# Mutating a nanobody against the ribonuclease P protein component

A tryptophan on a strand, just after a proline-proline-glycine loop, marks the site considered here. The target is the protein component of ribonuclease P from Spirochaetia, and the binder is a 114-residue nanobody. All structures and binding effects described here are computed, and however plausible they seem, none has been measured.

Target sequence: MKRATLKGRTAFADLFSRGRRFHSRNTAIMVLSTADERTLIAFCVSRRTGKAVVRNRIRRKCRVSLEPLMDRLPPGWRIAILPGRSWTTMPAETGTREVIRLLDRAGIQLLDGPEKQPDPSSNSTN

Starting nanobody: QVQLVESGGGLVQAGGSLRLSCAASGSISSINRLGWYRQAPGKQRELVAAIYRDGTTVYADSVKGRFTLSRDNAKNTVYLQMNSLKPEDTAVYYCNVVLRRLYWGQGTQVTVSS

Predicted structure:
């Protein structure tokens, strides 16, 4: 098993123990707020969903479908996306809308565009 | 459009206290996250404290136990109570609100003398 995979599992340990869970028809998410500004996302498919080939297909479809949204995630979150078996057959857009709705219910609204840091030279005071 | 006005900064001796205020134009009860960042000269801006829509608070390790974040939804105001101030807390402090974009105040200077 690659070292990055083990580090990824460790980085999300608090998420699976203390995170809040939200469900919809075809997808669940878990979320946890953090002082680390980097928002990290993982795609987790349950072993109950099917064989490894099926699980990897679902994970990939979910990741590809959500890729356009990654730059728009607000800071300070750990997020796990848990797509169900129906992702194999449903339109990717349907899955994406479902995830966006779940994130909103969790208090994670997408930014309108990629976040830009304020210019440090604009630090005037009263 | 959201406008943020900070106040409460100033000069204080080490060990002292300050209370920063951030008044927002509009209701803050529906926002996703609000909080405070700081930036010292020549350093990157860092998160100090934040409160999320569900009431969860997070603090930078360097301020835990000394700083307390709170909000007053009726006044559309966020507060940062800073106790046991140290010279290394010297920075410009910025109020921040997260909605569909990040909104920033102009900043208020906090200077802690030894």
């Amino acid at each position: 098993m690659k070292r990055a995979t083990l580090k990824g599992r460790t980085a999300f340990a608090d998420l699976f123990s203390r995170g809040r869970r939200f469900h919809s028809r075809n997808t669940a998410i878990m979320v946890l707020s953090t002082a680390d500004e980097r928002t990290l996302i993982a795609f987790c498919v349950s072993r109950r969903t099917g064989k490894a080939v099926v699980r990897n297909r679902i994970r990939r479809k979910c990741r590809v479908s959500l890729e356009p949204l990654m730059d728009r995630l607000p800071p300070g979150w750990r997020i796990a996306i848990l797509p169900g078996r129906s992702w194999t057959t449903m339109p990717a857009e349907t899955g994406t809308r479902e995830v966006i709705r779940l994130l909103d219910r969790a208090g994670i609204q997408l930014l309108d565009g990629p976040e830009k840091q304020p210019d440090p030279s604009s630090n005037s005071t009263n | 459009q959201v406008q943020l006005v900070e106040s409460g900064g100033g000069l204080v001796q080490a060990g002292g206290s300050l209370r920063l205020s951030c008044a927002a134009s509009g209701s803050i009860s529906s926002i996703n996250r609000l909080g405070w960042y700081r930036q010292a000269p020549g350093k990157q801006r860092e998160l100090v404290a934040a409160i999320y829509r569900d009431g969860t608070t997070v603090y930078a390790d360097s301020v835990k136990g000394r700083f307390t974040l709170s909000r007053d939804n009726a006044k559309n105001t966020v507060y940062l109570q800073m106790n046991s101030l140290k010279p290394e807390d010297t920075a410009v402090y910025y109020c921040n609100v997260v909605l569909r974009r990040l909104y920033w105040g102009q900043g208020t200077q906090v200077t802690v003398s030894s």

Residues are numbered sequentially along each chain, without an antibody numbering scheme. Every mutation is in the binder and is made on the parent sequence, meaning the best design so far.

1. Would Y52L+V58F be predicted to bind the target less well than the parent sequence? Yes, far less well. In the binder's CDR2, Tyr52 lies against target Ser33 and Trp77 and hydrogen-bonds to the backbone of Thr34 and Gly76, while binder Val58 rests on target Thr34 and Ala35. The variant cannot be placed reliably. Losing a flat ring at 52 or adding bulk at 58 could be responsible.

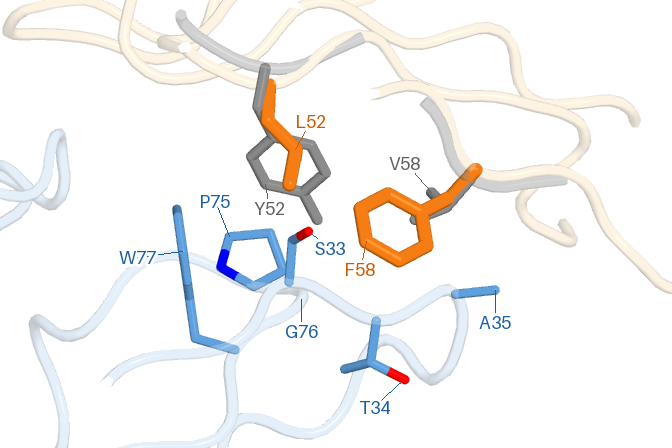
Y52L+V58F overlaid on the parent pose near target Ser33, Thr34 and Trp77, with old side chains gray, new ones orange and target residues blue. Here and below, any dashes link polar atoms that lie close in one sampled model; a bond that most other predictions lack is treated as absent in the text.

2. Is R53D+V58N worse than the parent sequence in modelled binding? Yes, much worse. Binder Arg53 hydrogen-bonds to the backbone of target Asp104 and touches Gly107, and the variant finds no dependable fit. Aspartate reverses the charge at 53, while asparagine makes a nonpolar contact at 58 polar, so either may hurt.

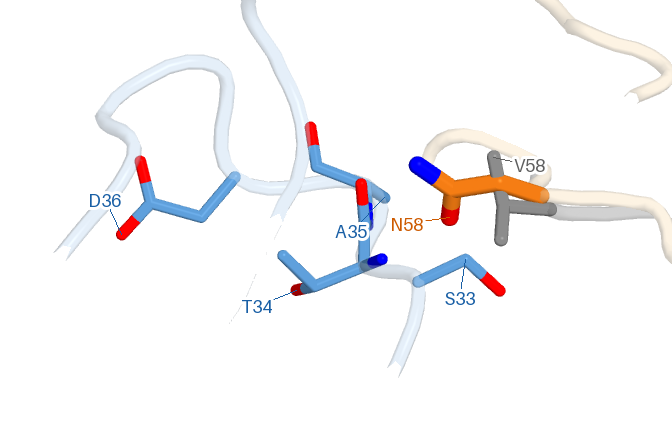
V58N overlaid on the parent pose beside target Thr34 and Ala35.

3. Does V98W strengthen predicted binding? No, it weakens it greatly. Val98, in the binder's CDR3, only grazes target Pro74 and Leu111, and the variant has no convincing bound position. The large indole may not fit among its present neighbors.

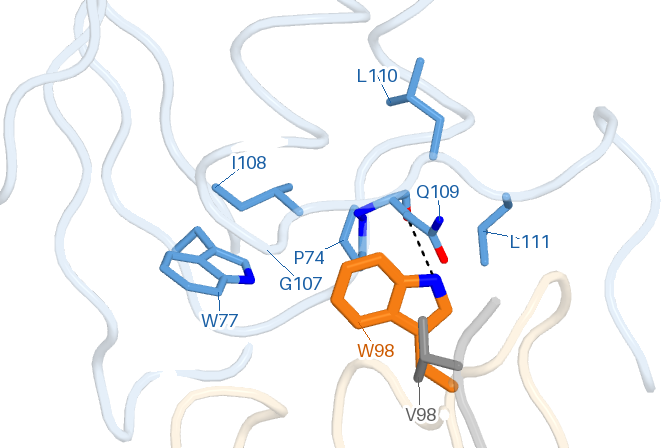
V98W with target Pro74, Trp77 and Leu111.

4. Is it true that Y52F would leave computed binding unaffected? No, it rises, and the mutation is carried forward. Removing the hydroxyl costs the hydrogen bonds to the target backbone, but the ring still meets target Ser33 and Trp77 and now lies against Gly76. Binder Asn32, Arg53 and Arg100 gain contacts with target Pro74, Gln109 and Asp112, respectively. This patch seems to suit a plain aromatic ring.

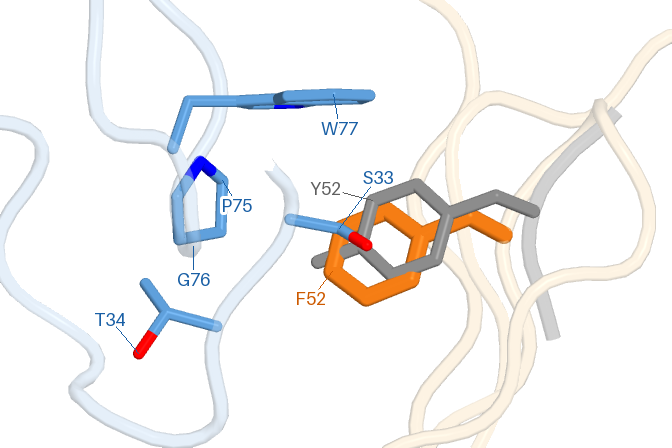
Y52F with target Ser33, Gly76 and Trp77.

5. Is N32H+R101Q expected to make the nanobody a less effective binder? Yes, far less effective. Binder Asn32 fits against target Pro74 and Gln109 and hydrogen-bonds to the latter's backbone, while binder Arg101 bonds to target Asn126. No trustworthy complex emerges. Histidine may not reproduce the small amide's geometry, though the two mutations cannot be separated.

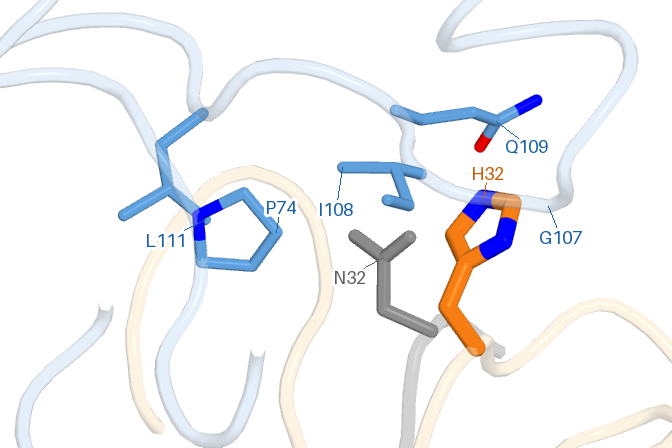
N32H overlaid on the parent pose near target Pro74 and Gln109.

6. Would R33I+L99F be expected to bind less well than the parent sequence? Yes, by a wide margin. Binder Arg33 forms a salt bridge with target Glu37 and leans on Pro75, whereas binder Leu99 only brushes target Leu111. The variant's placement is uncertain. Isoleucine cannot pair with glutamate, a plausible cause, although L99F may contribute.

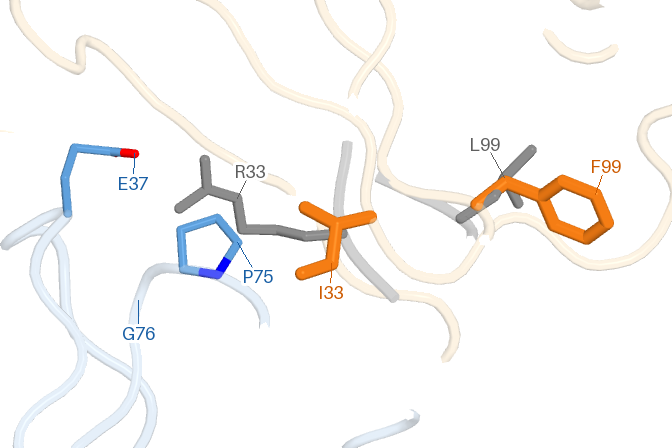
R33I+L99F overlaid on the parent pose with target Glu37 and Pro75.

7. Is L99P+R100K a worse predicted binder than the parent sequence? Yes, far worse. Binder Arg100 lies against target Asp112, their backbones joined by a hydrogen bond, and the variant yields no reliable arrangement. Although binder Leu99 makes little contact, a rigid proline there might distort the neighboring backbone, and lysine may carry its own cost.

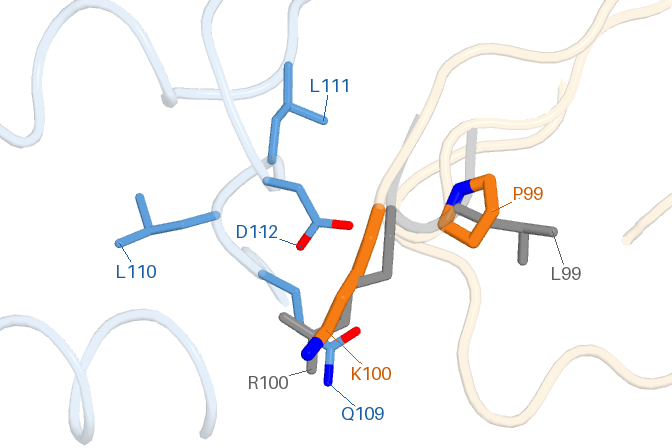
L99P+R100K with target Leu110, Leu111 and Asp112.

8. Does V98W strengthen modelled binding now that the parent sequence carries Phe52? No, it again becomes much weaker. Binder Val98 now sits against target Pro75, and the tryptophan variant still cannot be positioned with confidence. The CDR2 change evidently does not suffice to accommodate it.

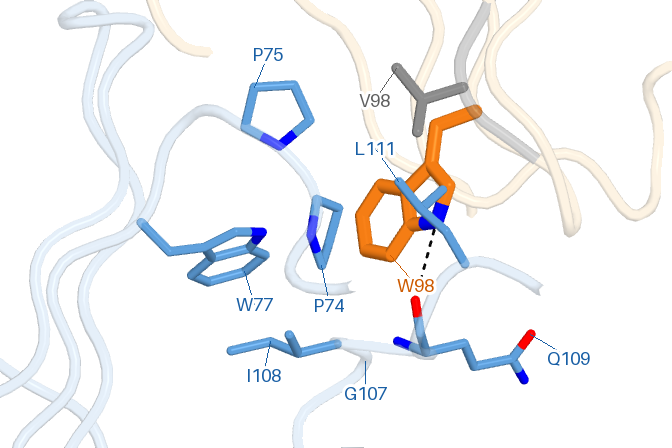
V98W with target Pro74, Pro75 and Leu111.

9. Is it true that R100S would leave predicted binding unaffected? No, it drops sharply. Serine keeps the backbone hydrogen bond with target Asp112 but loses arginine's packing against that residue, and the binder shifts. The long, positive side chain appears to supply something the backbone alone cannot.

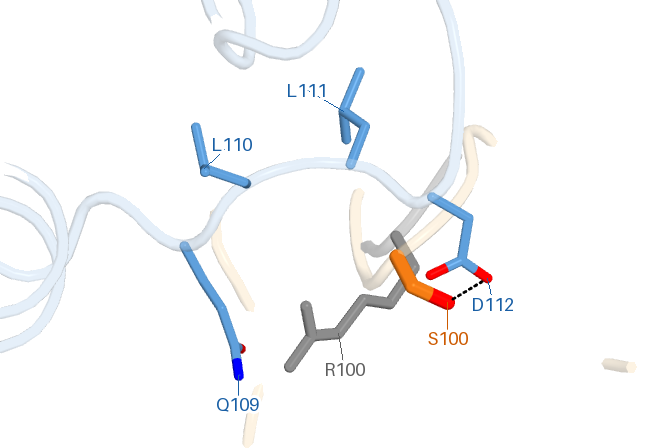
R100S with target Leu111 and Asp112.

10. Does D54N+L99G render the binder less effective in the prediction? No, more effective, and both mutations are kept. Binder Asp54 has a salt bridge with target Arg20, which Asn54 scarcely reaches, and position 99 remains marginal to target Leu111. Binder Ser30 and Thr56 gain hydrogen bonds to target Gln109 and Ser33, respectively, while binder Tyr94 leaves target Pro120. The loops may settle more favorably, but neither mutation can be credited alone.

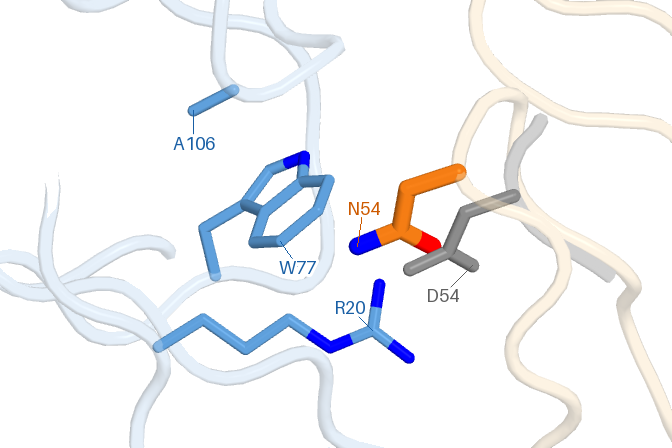
D54N with target Arg20, Trp77 and Ala106.

11. Would R53P+R100K be predicted to bind less well than the parent sequence? Yes, much less well. Binder Arg53 contacts target Gly107 and Gln109, whereas proline holds no lasting contact. Lysine at 100 preserves both interactions with target Asp112. The binder moves, and its Thr56 loses the bond to target Ser33. The contacts point toward R53P without proving it responsible.

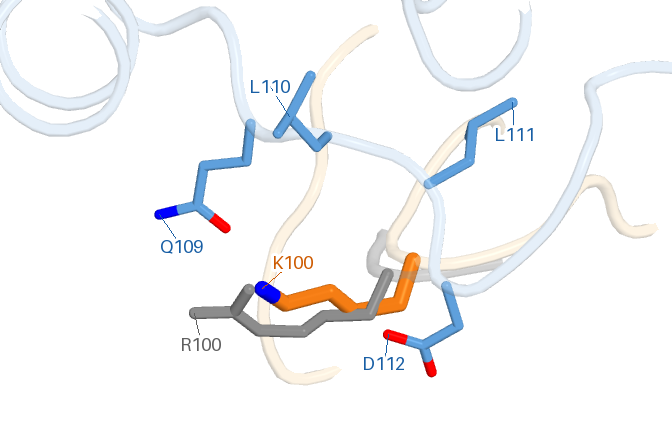
R100K with target Leu110, Leu111 and Asp112.

12. Is V98W+L102A worse than the parent sequence in computed binding? No, it is better, and it becomes the new parent sequence. Binder Val98 meets only target Pro75, while Trp98 also covers Leu111 and Glu115, taking over the contacts of binder Leu102 as Ala102 withdraws from the interface. Since tryptophan fares badly in designs 3 and 8, trimming position 102 plausibly makes room for it, though the inherited D54N+L99G may also matter.

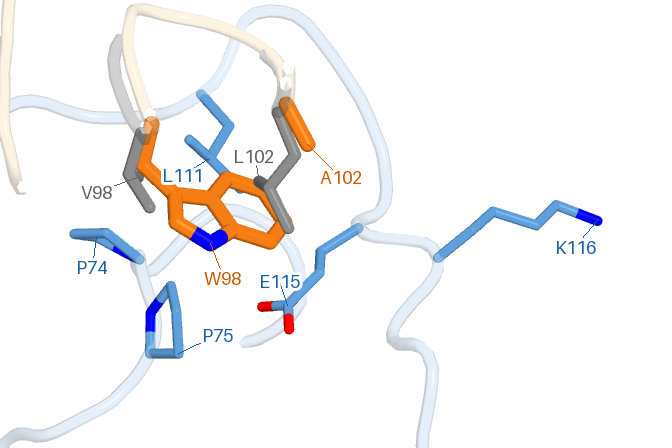
V98W+L102A with target Pro75, Leu111 and Glu115.

13. Does W98K strengthen predicted binding? No, it gets far weaker. The binder's indole spans target Pro75, Leu111 and Glu115, and with lysine no credible complex forms. Lysine could in principle pair with the glutamate, but a thin, charged chain probably covers proline and leucine poorly.

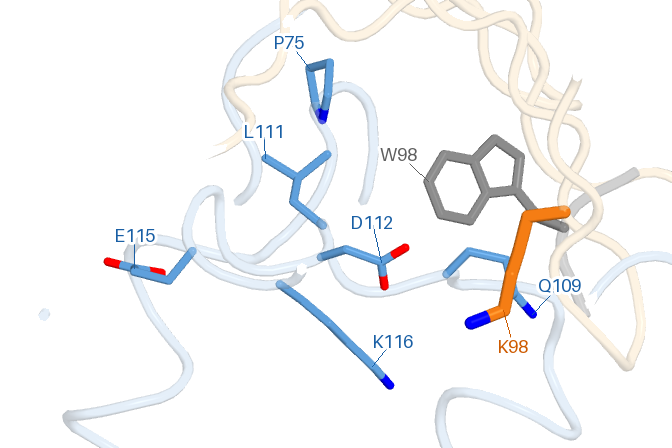
W98K with target Pro75, Leu111 and Glu115.

14. Is it true that R33G+W98Y would leave modelled binding unaffected? No, it falls steeply. Glycine gives up arginine's contacts with target Glu37 and Pro75. The binder adopts a different pose, its Tyr98 hydrogen-bonding to the backbone of target Pro75 and meeting Gly76 and Trp77 instead of Leu111 and Glu115. Both the lost salt bridge and the smaller ring may contribute.

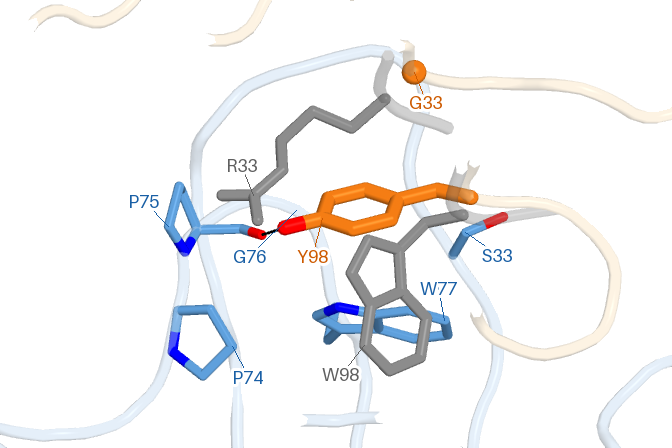
R33G+W98Y near target Pro75, Gly76 and Trp77, with the old binder overlaid on the new pose.

15. Is V58I+R100T predicted to render the binder less effective? Yes, far less effective. Isoleucine retains valine's contacts with target Thr34 and Ala35 but loses Ser33. Threonine keeps the backbone bond to target Asp112 and adds another hydrogen bond there, yet loses arginine's packing and its bond to the backbone of target Leu110. The pose shifts, and binder Thr56 releases target Ser33, suggesting disturbance in both loops.

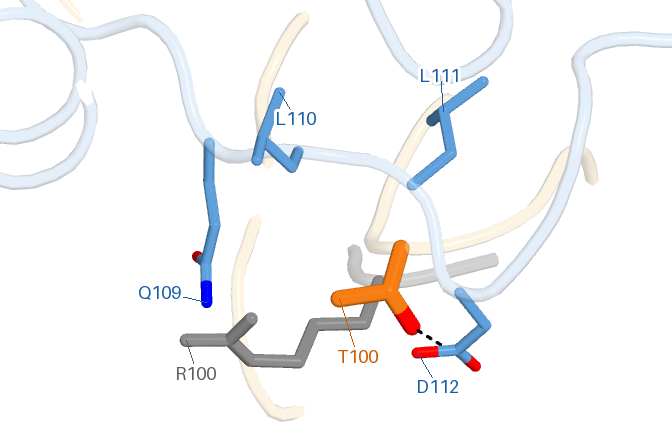
R100T with target Leu110 and Asp112.

16. Would R53K+R100S be expected to bind less well than the parent sequence? Yes, less well, though the loss is not drastic. Lysine keeps arginine's contact with target Gly107. Serine, like threonine, gains a hydrogen bond to target Asp112 but gives up the packing there and the bond to Leu110. Given design 9, R100S is the likelier cause, but the contacts do not explain the milder penalty.

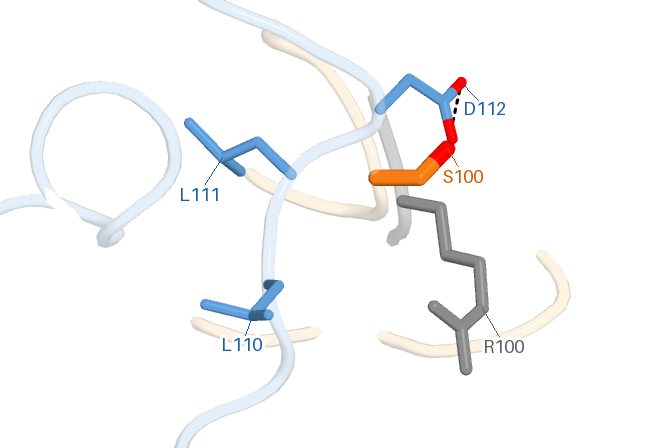
R100S with target Leu110, Leu111 and Asp112.

17. Is R100S+R101Q a worse predicted binder than the parent sequence? Yes, much worse. Serine makes the same exchange at target Leu110 and Asp112, glutamine loses the faint contact of binder Arg101 with target Leu111, and the binder shifts. Removing two positive charges near an acidic stretch of the target may add to the cost.

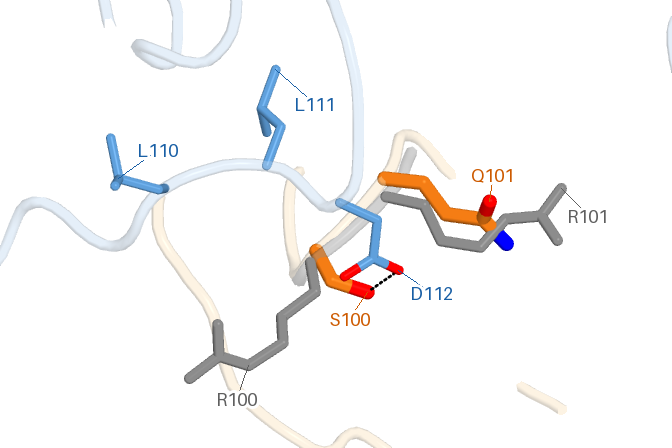
R100S+R101Q with target Leu110, Leu111 and Asp112.

18. Does S30T+R33G strengthen computed binding? No, it becomes far weaker. Binder Ser30 hydrogen-bonds to target Gln109, and binder Arg33 pairs with target Glu37. The variant has no dependable placement. Threonine retains a hydroxyl while glycine removes an entire side chain, so R33G is the stronger suspect.

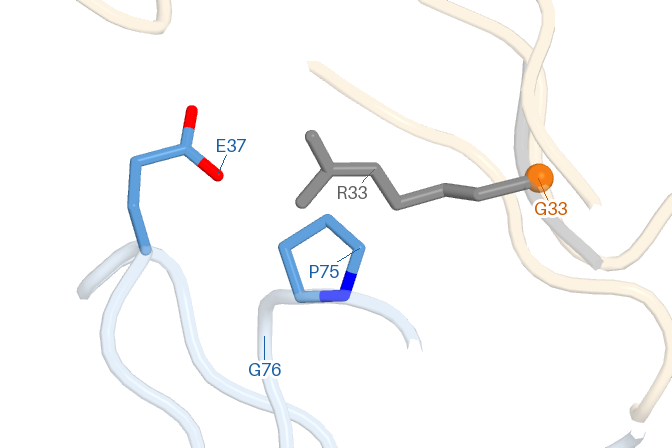
R33G overlaid on the parent pose near target Glu37 and Pro75.

19. Is it true that N32L would leave predicted binding unaffected? No, it drops greatly. Binder Asn32 nestles against target Pro74 and Gln109, and the leucine variant cannot be placed convincingly. Leucine is similar in size but its side chain cannot hydrogen-bond to the Gln109 backbone, which suggests that the amide matters.

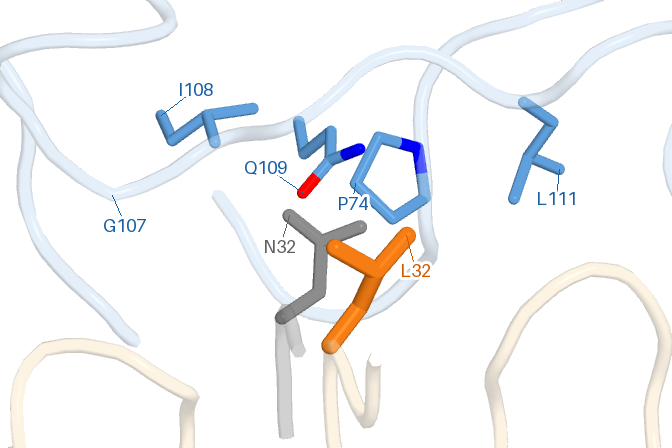
N32L with target Pro74 and Gln109.

The best design overall is design 12, which carries Y52F+D54N+V98W+L99G+L102A. It is predicted to bind far better than the starting nanobody, and its interface is modelled with confidence.

Final sequence: QVQLVESGGGLVQAGGSLRLSCAASGSISSINRLGWYRQAPGKQRELVAAIFRNGTTVYADSVKGRFTLSRDNAKNTVYLQMNSLKPEDTAVYYCNVWGRRAYWGQGTQVTVSS

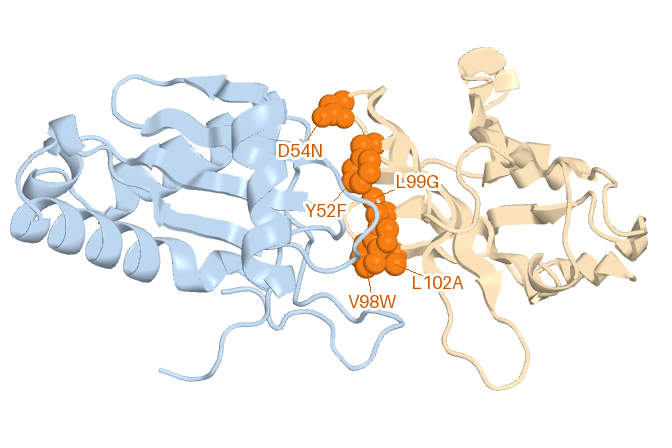
The whole final complex, with the target pale blue, the binder pale orange and side chains that differ from the start as orange spheres.

For this target, the predictions favor two aromatic contacts: phenylalanine at binder position 52 against target Ser33, Gly76 and Trp77, and tryptophan at 98 across target Pro75, Leu111 and Glu115. The tryptophan is favored only in a binder that also has Asn54 and the small Gly99 and Ala102, so its bulk probably needs room.

Around these, the predictions favor keeping binder Asn32 for the backbone of target Gln109, and binder Arg100 for target Leu110 and Asp112. Binder Arg33 opposite target Glu37, and the compact binder Val58 on target Ser33 to Ala35, also appear worth keeping, although both are only changed alongside other mutations. Binder Ser30 and Thr56 add hydrogen bonds, Arg53 adds packing, and framework Tyr37, Leu47 and Trp104 complete the interface. The salt bridge to target Arg20 seems dispensable.

The predictions disfavor leucine at 32, lysine at 98 and short hydroxyl side chains at 100. On the less direct evidence of paired mutations, they also argue against losing the positive charge at 33 or placing proline at 53 or 99.